# Mutating a helical minibinder against a Roadblock/LAMTOR2 domain protein

The target is a Roadblock/LAMTOR2 domain-containing protein from Thermoproteota, and the sequence used may be just one domain of it.

Target sequence: MSTRLEKIEEKLRELETAVPNIEGSAVISLDGLVMASRFRSDVSEERVAAMSSALLSIAERINEELGRGDFQRALVTGRNGFIVLTPAGPDALIACICSKEAKLGMIFYELDKLSREITQIISGP

The site spans helices, strands and loops, mixing hydrophobic side chains with charged ones. The starting binder, an 85-residue miniprotein, met it with its second and third helices.

Starting binder: HVTRADVDRLLVRYRAVAARAIRALRRSGIDPDGSKERSLISVRDDVLARAAAMREAGAPDADTARVVEDGIRGQRLFMKLHVEP

Backbone model:
Amino acid sequence: MSTRLEKIEEKLRELETAVPNIEGSAVISLDGLVMASRFRSDVSEERVAAMSSALLSIAERINEELGRGDFQRALVTGRNGFIVLTPAGPDALIACICSKEAKLGMIFYELDKLSREITQIISGP
Amino acid sequence: HVTRADVDRLLVRYRAVAARAIRALRRSGIDPDGSKERSLISVRDDVLARAAAMREAGAPDADTARVVEDGIRGQRLFMKLHVEP
């Protein structure tokens, strides 16, 4: 029987297989602890988690200030690709790094699916 | 009606939960290079610093409480995923 962490790690591996152009992914806590990650060795997962947590805090404040409702997703676009942040239940955040060739519609669909799966793993028996 | 006293109680709880997570991690043996412990300490210090800055800036106590509550949940999630029996 696999642990919750092993199940989460498996889901991150499945994401990479399902979605071409994913360059890295992580499940992190809302305050910036890395729970599981799949990044190249030259990426500081700790810094990514901390920056993602800070971005979430700001995005939530903007949504509250402007009456936009609960945080659903953040997209950061750069010349060389995308970073997508999406919640996974009340306690976790998924961060995903994508190449510029990624199809955002596919990314959003697959991350919504992953979000539900991670939520079930964290909250299930 | 979140009060300053409520935030004080949450901060006491947060420090206790964070200390327990570090002790459990040390006992577990899963962190031979100490990197997980450094992450726990770094995030703990960040949460405490943010809560203090918000209070100094006069932020509503409810907003400060949410930051501390997120911290408590993060420490508990870490223990649940990495350190559970």

Nothing here was measured: the structures were predicted, and every statement about binding was inferred from them. Each trial mutated the parent, meaning the best binder found up to that point.

## Trial 1: Leu81 to Tyr

Changing Leu81 to Tyr was predicted to weaken binding severely. In the parent, this leucine on helix 3 sat against the target's Arg4, Ile8 and Met35. The mutant could not be placed reliably, so its contacts are unknown. A bulky ring tipped with a hydroxyl plausibly fitted poorly into this largely hydrophobic spot.

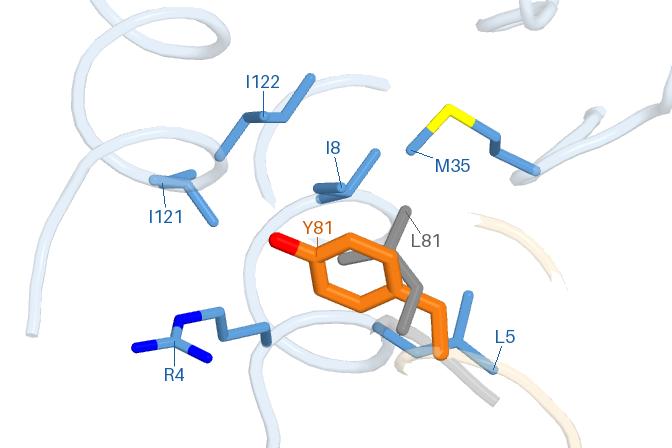
Leu81 to Tyr near target Arg4, Ile8 and Met35, with the old side chain in gray, the new one in orange and target residues in blue. These views use one predicted model apiece and draw its polar contacts as dashes; a bond that most other predictions lack is treated as absent in the text.

## Trial 2: Leu77 to Val

Predicted binding fell sharply with valine in place of Leu77. Both side chains, on helix 3, touched the target's Met35, Asp91 and Ile122. Elsewhere, binder Phe78 gained target Leu33, while binder His82 stopped resting against target Met35. These shifts hardly explain so large a loss, though the shorter valine may have filled the space less well.

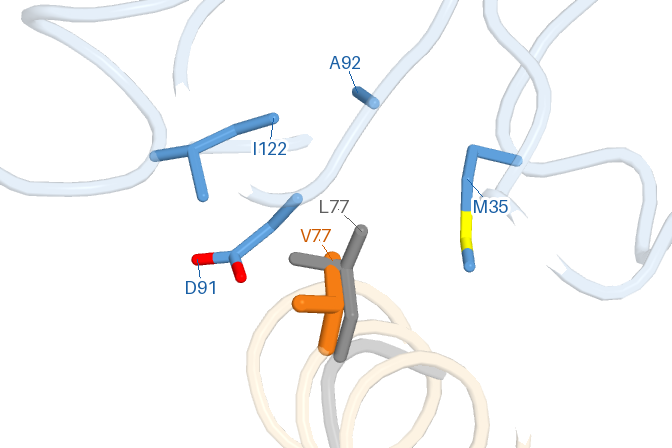
Leu77 to Val, with target Met35, Asp91, Ala92 and Ile122.

## Trial 3: Ser39 to Lys and Leu40 to Trp

Together, Ser39 to Lys and Leu40 to Trp were predicted to weaken binding. On helix 2, the serine had only grazed the target's Leu33 and Glu46, whereas lysine lay against Glu46 and formed a salt bridge with Glu45. Tryptophan kept the leucine's contact with target Leu33, but binder Arg50 lost its hydrogen bond to target Ser57. The new salt bridge did not ensure a better design, and neither mutation can be blamed individually.

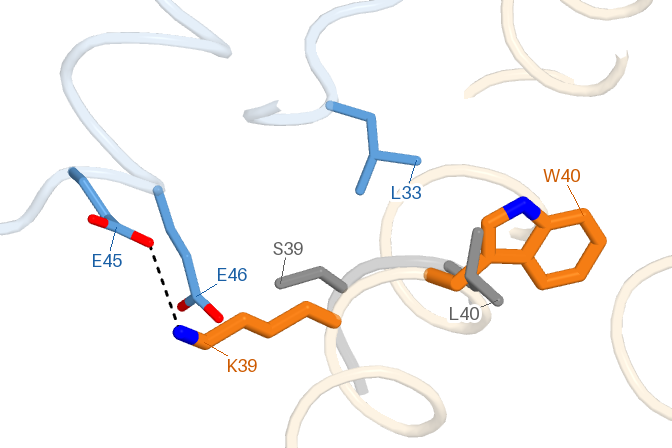
Ser39 to Lys and Leu40 to Trp, with target Leu33, Glu45 and Glu46.

## Trial 4: Gly74 to Tyr

Gly74 to Tyr caused a large drop in predicted binding. The glycine on helix 3 had lightly brushed the target's Ser29, Asp31, Leu33 and Met35, and the mutant had no dependable bound position. A glycine with such sparse contacts can look like a gap to fill, but here it probably allowed the helix to approach closely.

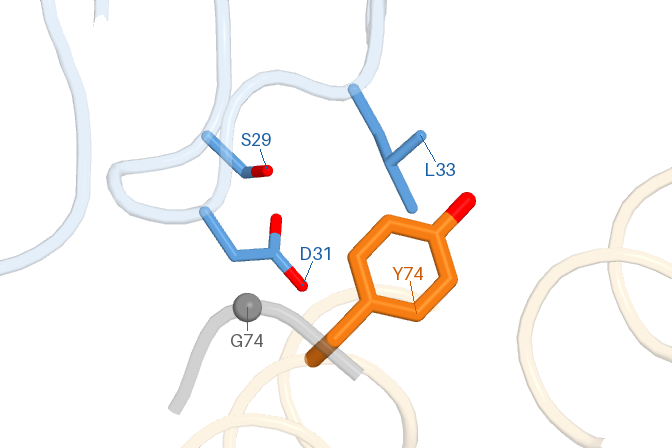
Gly74 to Tyr, with target Ser29, Asp31 and Leu33.

## Trial 5: Leu81 to Arg

With Leu81 changed to Arg, binding was predicted to be much weaker. The leucine's contacts with target Arg4, Ile8 and Met35 gave way to an uncertain placement of the binder. Burying a charge among hydrophobic side chains is costly, and the target's own arginine may have added repulsion.

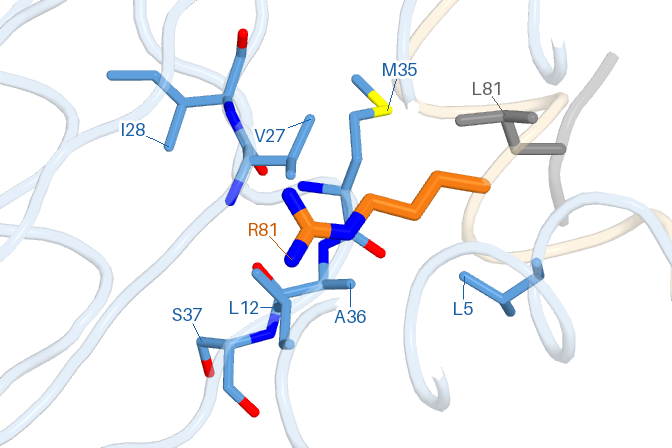
Leu81 to Arg, laid onto the parent's pose, with target residues including Leu5, Val27 and Met35.

## Trial 6: Gln75 to Met

Replacing Gln75 with Met was predicted to strengthen binding. The glutamine on helix 3 had skimmed the target's Asp31 and Leu33, while methionine settled against Leu33. A flexible nonpolar chain is likely a better neighbour for leucine than a polar amide. This mutant became the parent.

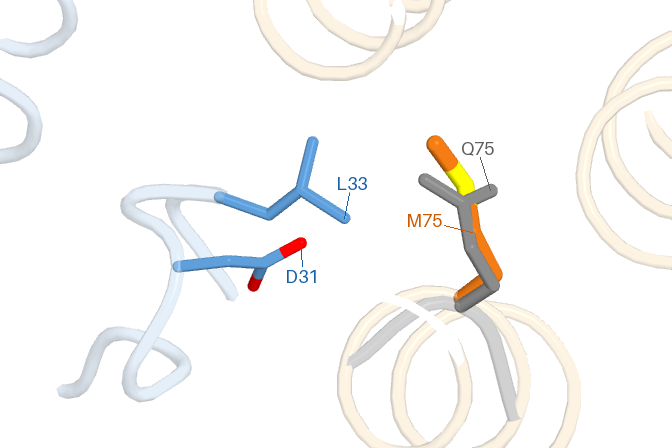
Gln75 to Met, with target Asp31 and Leu33.

## Trial 7: Leu77 to Ala

Leu77 to Ala was predicted to weaken binding greatly. Where leucine had reached the target's Met35, Asp91 and Ile122, alanine only grazed Met35. Binder Phe78 and His82 also stopped resting on Met35, and the hydrogen bond from binder Arg50 to target Ser57 disappeared. Losses this widespread suggest that the leucine helped seat the whole binder.

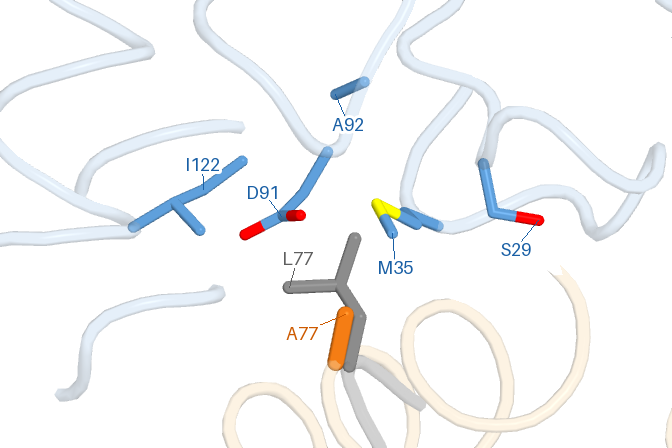
Leu77 to Ala, with target Ser29, Met35, Asp91, Ala92 and Ile122.

## Trial 8: Arg50 to Lys and Asp70 to Tyr

The pairing of Arg50 to Lys with Asp70 to Tyr strengthened predicted binding. Lysine, on helix 2, preserved the hydrogen bond to target Ser57. On helix 3, aspartate had touched target Leu30, and tyrosine kept that contact while also lying against target Glu60 and hydrogen bonding to it. Binder Arg73 gained a hydrogen bond to the backbone of target Pro90, although binder Met75 slipped off target Leu33.

Tyrosine seems well suited here, with a ring for the leucine and a hydroxyl for the glutamate. Neither mutation was tested alone, however, so the credit belongs to the pair. Both were carried forward.

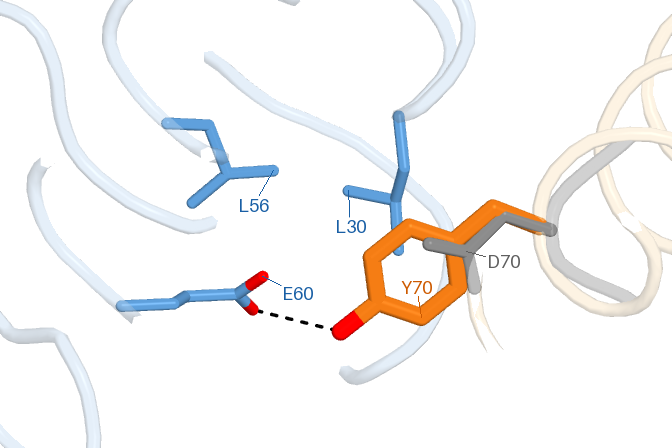
Asp70 to Tyr, with target Leu30, Leu56 and Glu60.

## Trial 9: Arg66 to Lys

Arg66 to Lys left predicted binding about the same. Arginine, on helix 3, had formed salt bridges with the target's Glu60 and Glu64, while lysine kept only the one to Glu60. Either positive side chain apparently suited this acidic patch. The parent was retained.

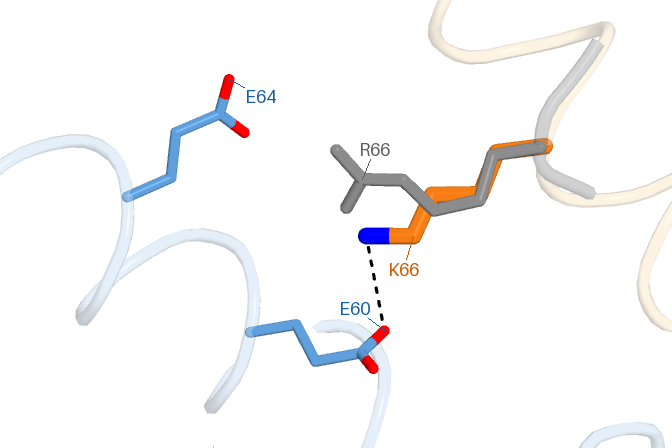
Arg66 to Lys, with target Glu60 and Glu64.

## Trial 10: Ser39 to His

Binding was predicted to strengthen when Ser39 became His. In place of serine's faint contact with target Leu33 and Glu46, histidine lay against both, reached target Val34 and hydrogen bonded to its backbone. Binder Val47 also gained target Asp31, and binder Met75 returned to Leu33.

Histidine's ring offers both a flat surface and hydrogen-bonding nitrogens, which probably suited a loop with hydrophobic side chains and accessible backbone. The mutation joined the parent.

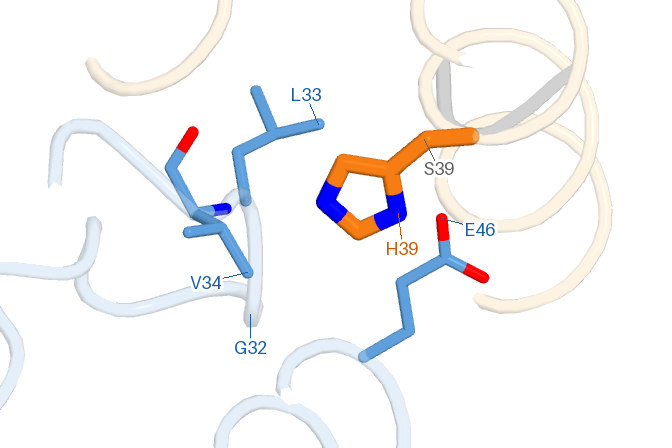
Ser39 to His, with target Gly32, Leu33, Val34 and Glu46.

## Trial 11: Leu81 to Phe

Phenylalanine in place of Leu81 was predicted to weaken binding. The ring kept the target's Ile8 and Met35, left Arg4, and reached Val27 and Ile122. Binder Leu77 gained target Ser29 and Ala92, and binder Asp63 moved away from the like charge of target Glu64. However, binder Val47 came off target Asp31, and binder His82 no longer rested on Met35.

The ring may have fitted only by shifting its neighbours. It did less harm than tyrosine had in an earlier parent, consistent with both bulk and polarity being penalized here.

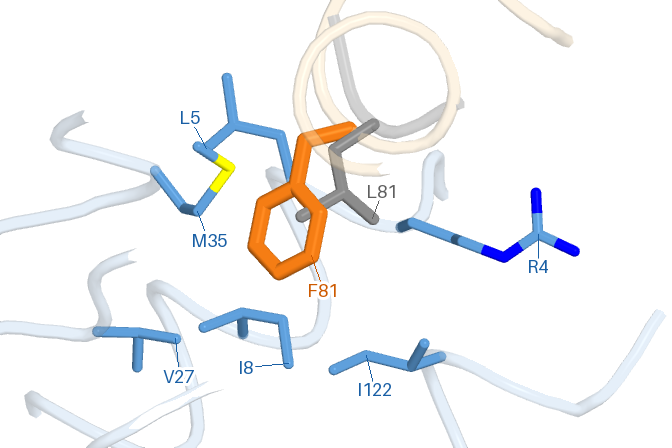
Leu81 to Phe, with target Arg4, Leu5, Ile8, Val27, Met35 and Ile122.

## Trial 12: Asp63 to Ala

Changing Asp63 to Ala made no real difference to predicted binding. The aspartate on helix 3 had formed a salt bridge with target Arg61 while sitting near the negative target Glu64, and alanine made no consistent contact. An attraction and a repulsion vanished together and may have cancelled. The parent kept Asp63.

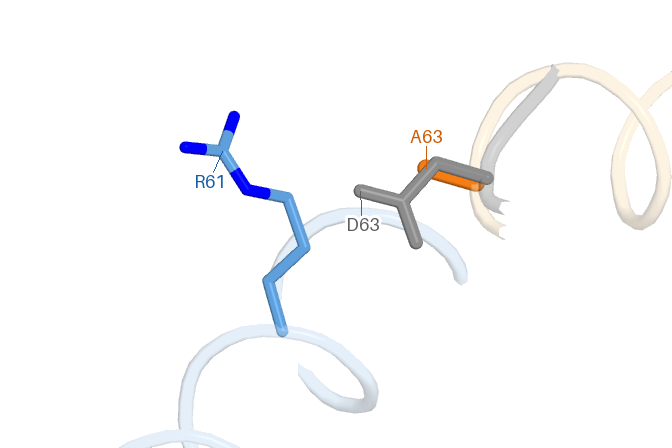
Asp63 to Ala, with target Arg61.

## Trial 13: Val43 to Leu and Leu77 to Glu

Combining Val43 to Leu with Leu77 to Glu was predicted to weaken binding drastically. In the parent, Val43 on helix 2 touched the target's Asp31 and Leu33, and Leu77 touched its Met35, Asp91 and Ile122. The mutant yielded no trustworthy complex. A glutamate between hydrophobic side chains and an aspartate is a likely culprit, but crowding from the larger residue at 43 cannot be excluded.

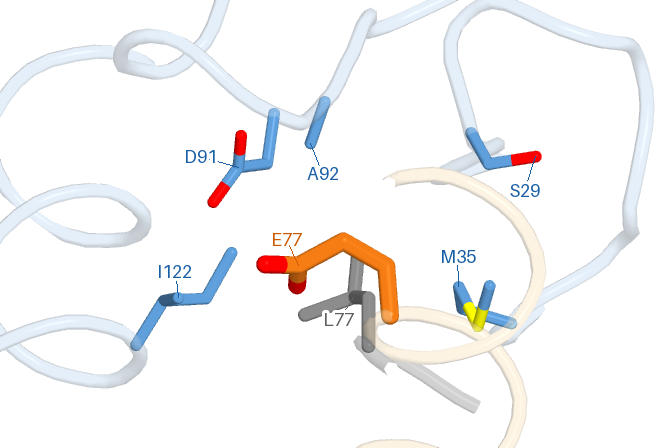
Leu77 to Glu, laid onto the parent's pose, with target residues including Met35, Asp91 and Ile122.

## Trial 14: Leu81 to Val

Predicted binding was essentially unchanged by Leu81 to Val. Valine kept the target's Ile8 and Met35 and traded Arg4 for Leu5, while binder Leu77 gained target Ser29. Given the tyrosine, arginine and phenylalanine results, this position seemed to prefer a compact aliphatic side chain, with some room to go smaller. Leucine stayed in the parent.

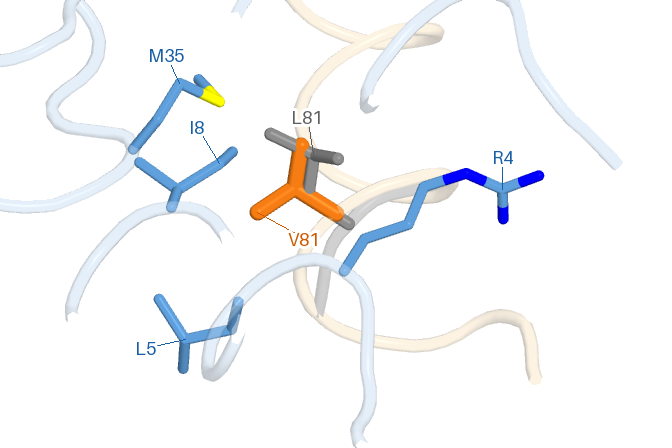
Leu81 to Val, with target Arg4, Leu5, Ile8 and Met35.

## Trial 15: Gly74 to Ile and Leu77 to Val

Gly74 to Ile together with Leu77 to Val produced a steep fall in predicted binding. The glycine had lain close to the target's Ser29, Asp31, Leu33 and Met35, and the leucine against Met35, Asp91 and Ile122. No convincing bound arrangement emerged for the mutant. Isoleucine may have crowded the interface, but valine at 77 had already been very damaging alone, so this says little about position 74.

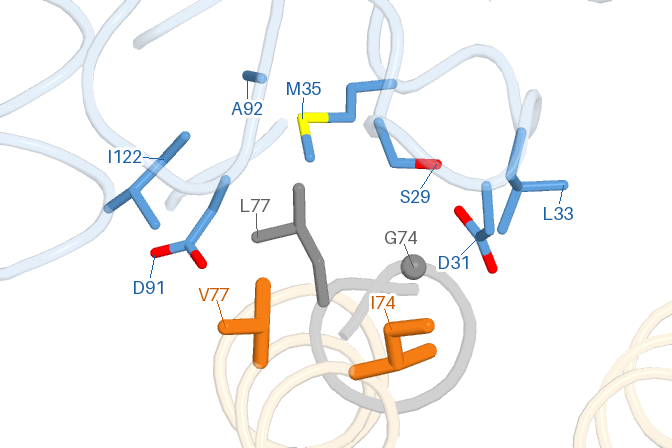
Gly74 to Ile and Leu77 to Val, with target residues including Asp31, Leu33, Met35 and Ile122.

## Trial 16: Arg66 to Lys

Tried in the parent that now carried His39, Arg66 to Lys was predicted to neither strengthen nor weaken binding appreciably. This time arginine paired only with target Glu64, and lysine paired with target Glu60 instead. As in trial 9, the choice of acidic partner seemed to matter little, and arginine was kept.

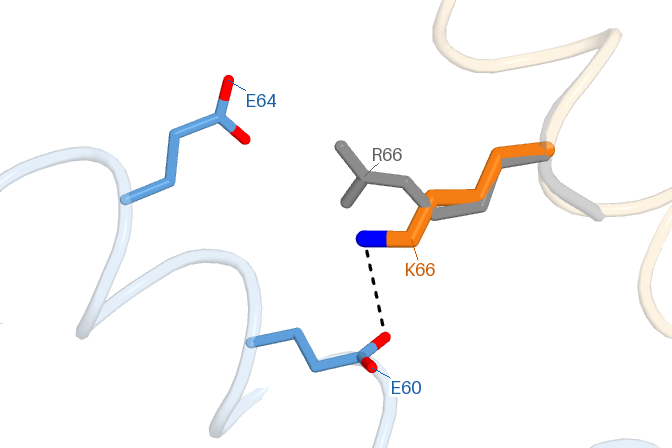
Arg66 to Lys in the later parent, with target Glu60 and Glu64.

## Trial 17: Leu77 to Gly

Leu77 to Gly was predicted to leave binding far weaker. Glycine lost the target's Asp91 and Ile122 and scarcely reached Met35. Binder Met75 also came off target Leu33, and binder His82 stopped leaning on Met35. Glycine can destabilize a helix, but since valine and alanine also fared badly, the missing hydrophobic reach is the simpler explanation.

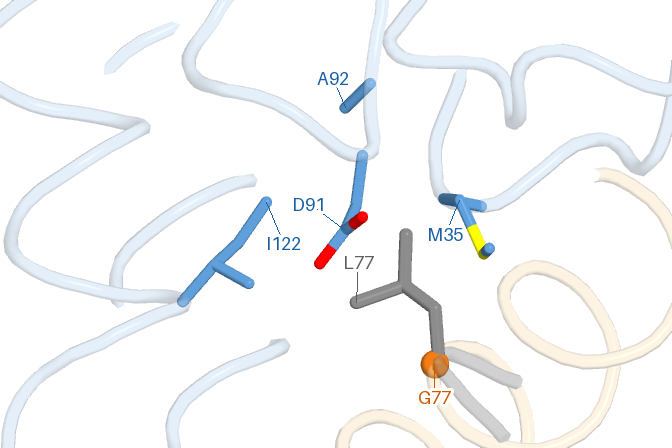
Leu77 to Gly, with target Met35, Asp91, Ala92 and Ile122.

## Trial 18: Arg73 to His and Leu81 to Lys

Making both Arg73 to His and Leu81 to Lys was predicted to weaken binding severely. Arg73, on helix 3, had formed a salt bridge with target Asp91 and a hydrogen bond to the backbone of target Pro90, while Leu81 had touched target Arg4, Ile8 and Met35. The mutant's position on the target was unresolved. Lysine presumably shared arginine's problem at 81, and the shorter, mostly neutral histidine would be a poor salt-bridge partner, but their effects cannot be separated.

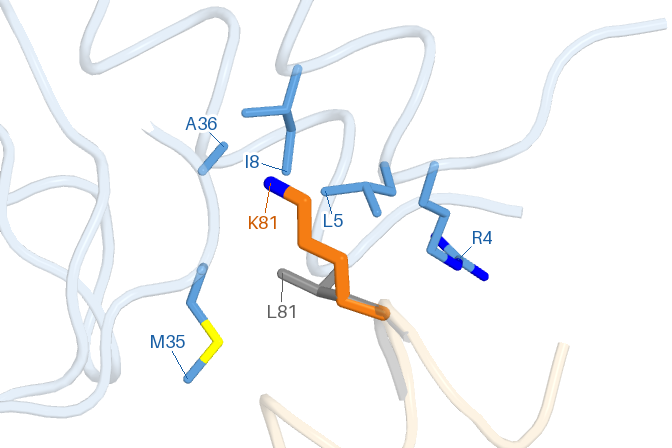
Leu81 to Lys, laid onto the parent's pose, with target residues including Arg4, Ile8 and Met35.

## The final design

The best design overall came from trial 10 and carried Ser39 to His, Arg50 to Lys, Asp70 to Tyr and Gln75 to Met. It was predicted to bind far more strongly than the starting binder, with a confidently modelled interface.

Final binder: HVTRADVDRLLVRYRAVAARAIRALRRSGIDPDGSKERHLISVRDDVLAKAAAMREAGAPDADTARVVEYGIRGMRLFMKLHVEP

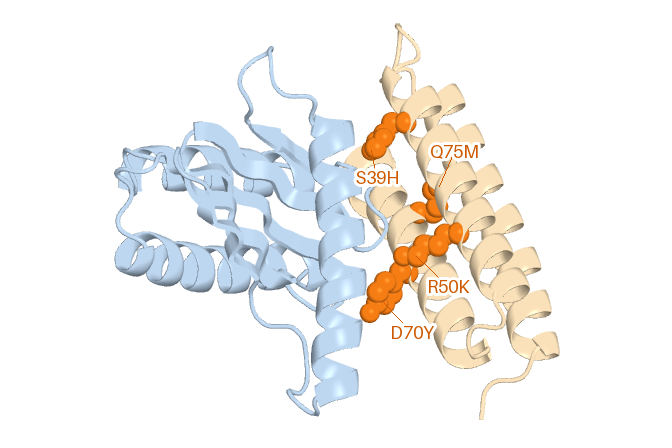
The final complex, with the target in pale blue, the binder in pale orange and the side chains that differ from the start as orange spheres.

## What this target wants from a binder

The predictions favored a closely fitted hydrophobic core around target Met35, supplied by binder Leu77, Phe78, Leu81 and His82. Position 77 did best with leucine, as every smaller replacement was very costly. Position 81 accepted leucine or valine, while aromatic rings and positive charge look best avoided. Glycine was the safest choice at 74, where tyrosine apparently had no room.

The predicted gains came around that core. They favored methionine at 75 against target Leu33, histidine at 39 hydrogen bonding to the backbone of target Val34, and the jointly tested Lys50 and Tyr70, which hydrogen bonded to target Ser57 and Glu60 respectively. Binder Leu40, Val43 and Val47 completed the cover over the target loop bearing Asp31 and Leu33.

Among charged positions, 66 took either arginine or lysine, and Asp63 was dispensable. Arg73 seems worth keeping opposite target Asp91, although it was never mutated alone. Overall, the predictions favored preserving the core's fit and adding well-matched contacts at its edges.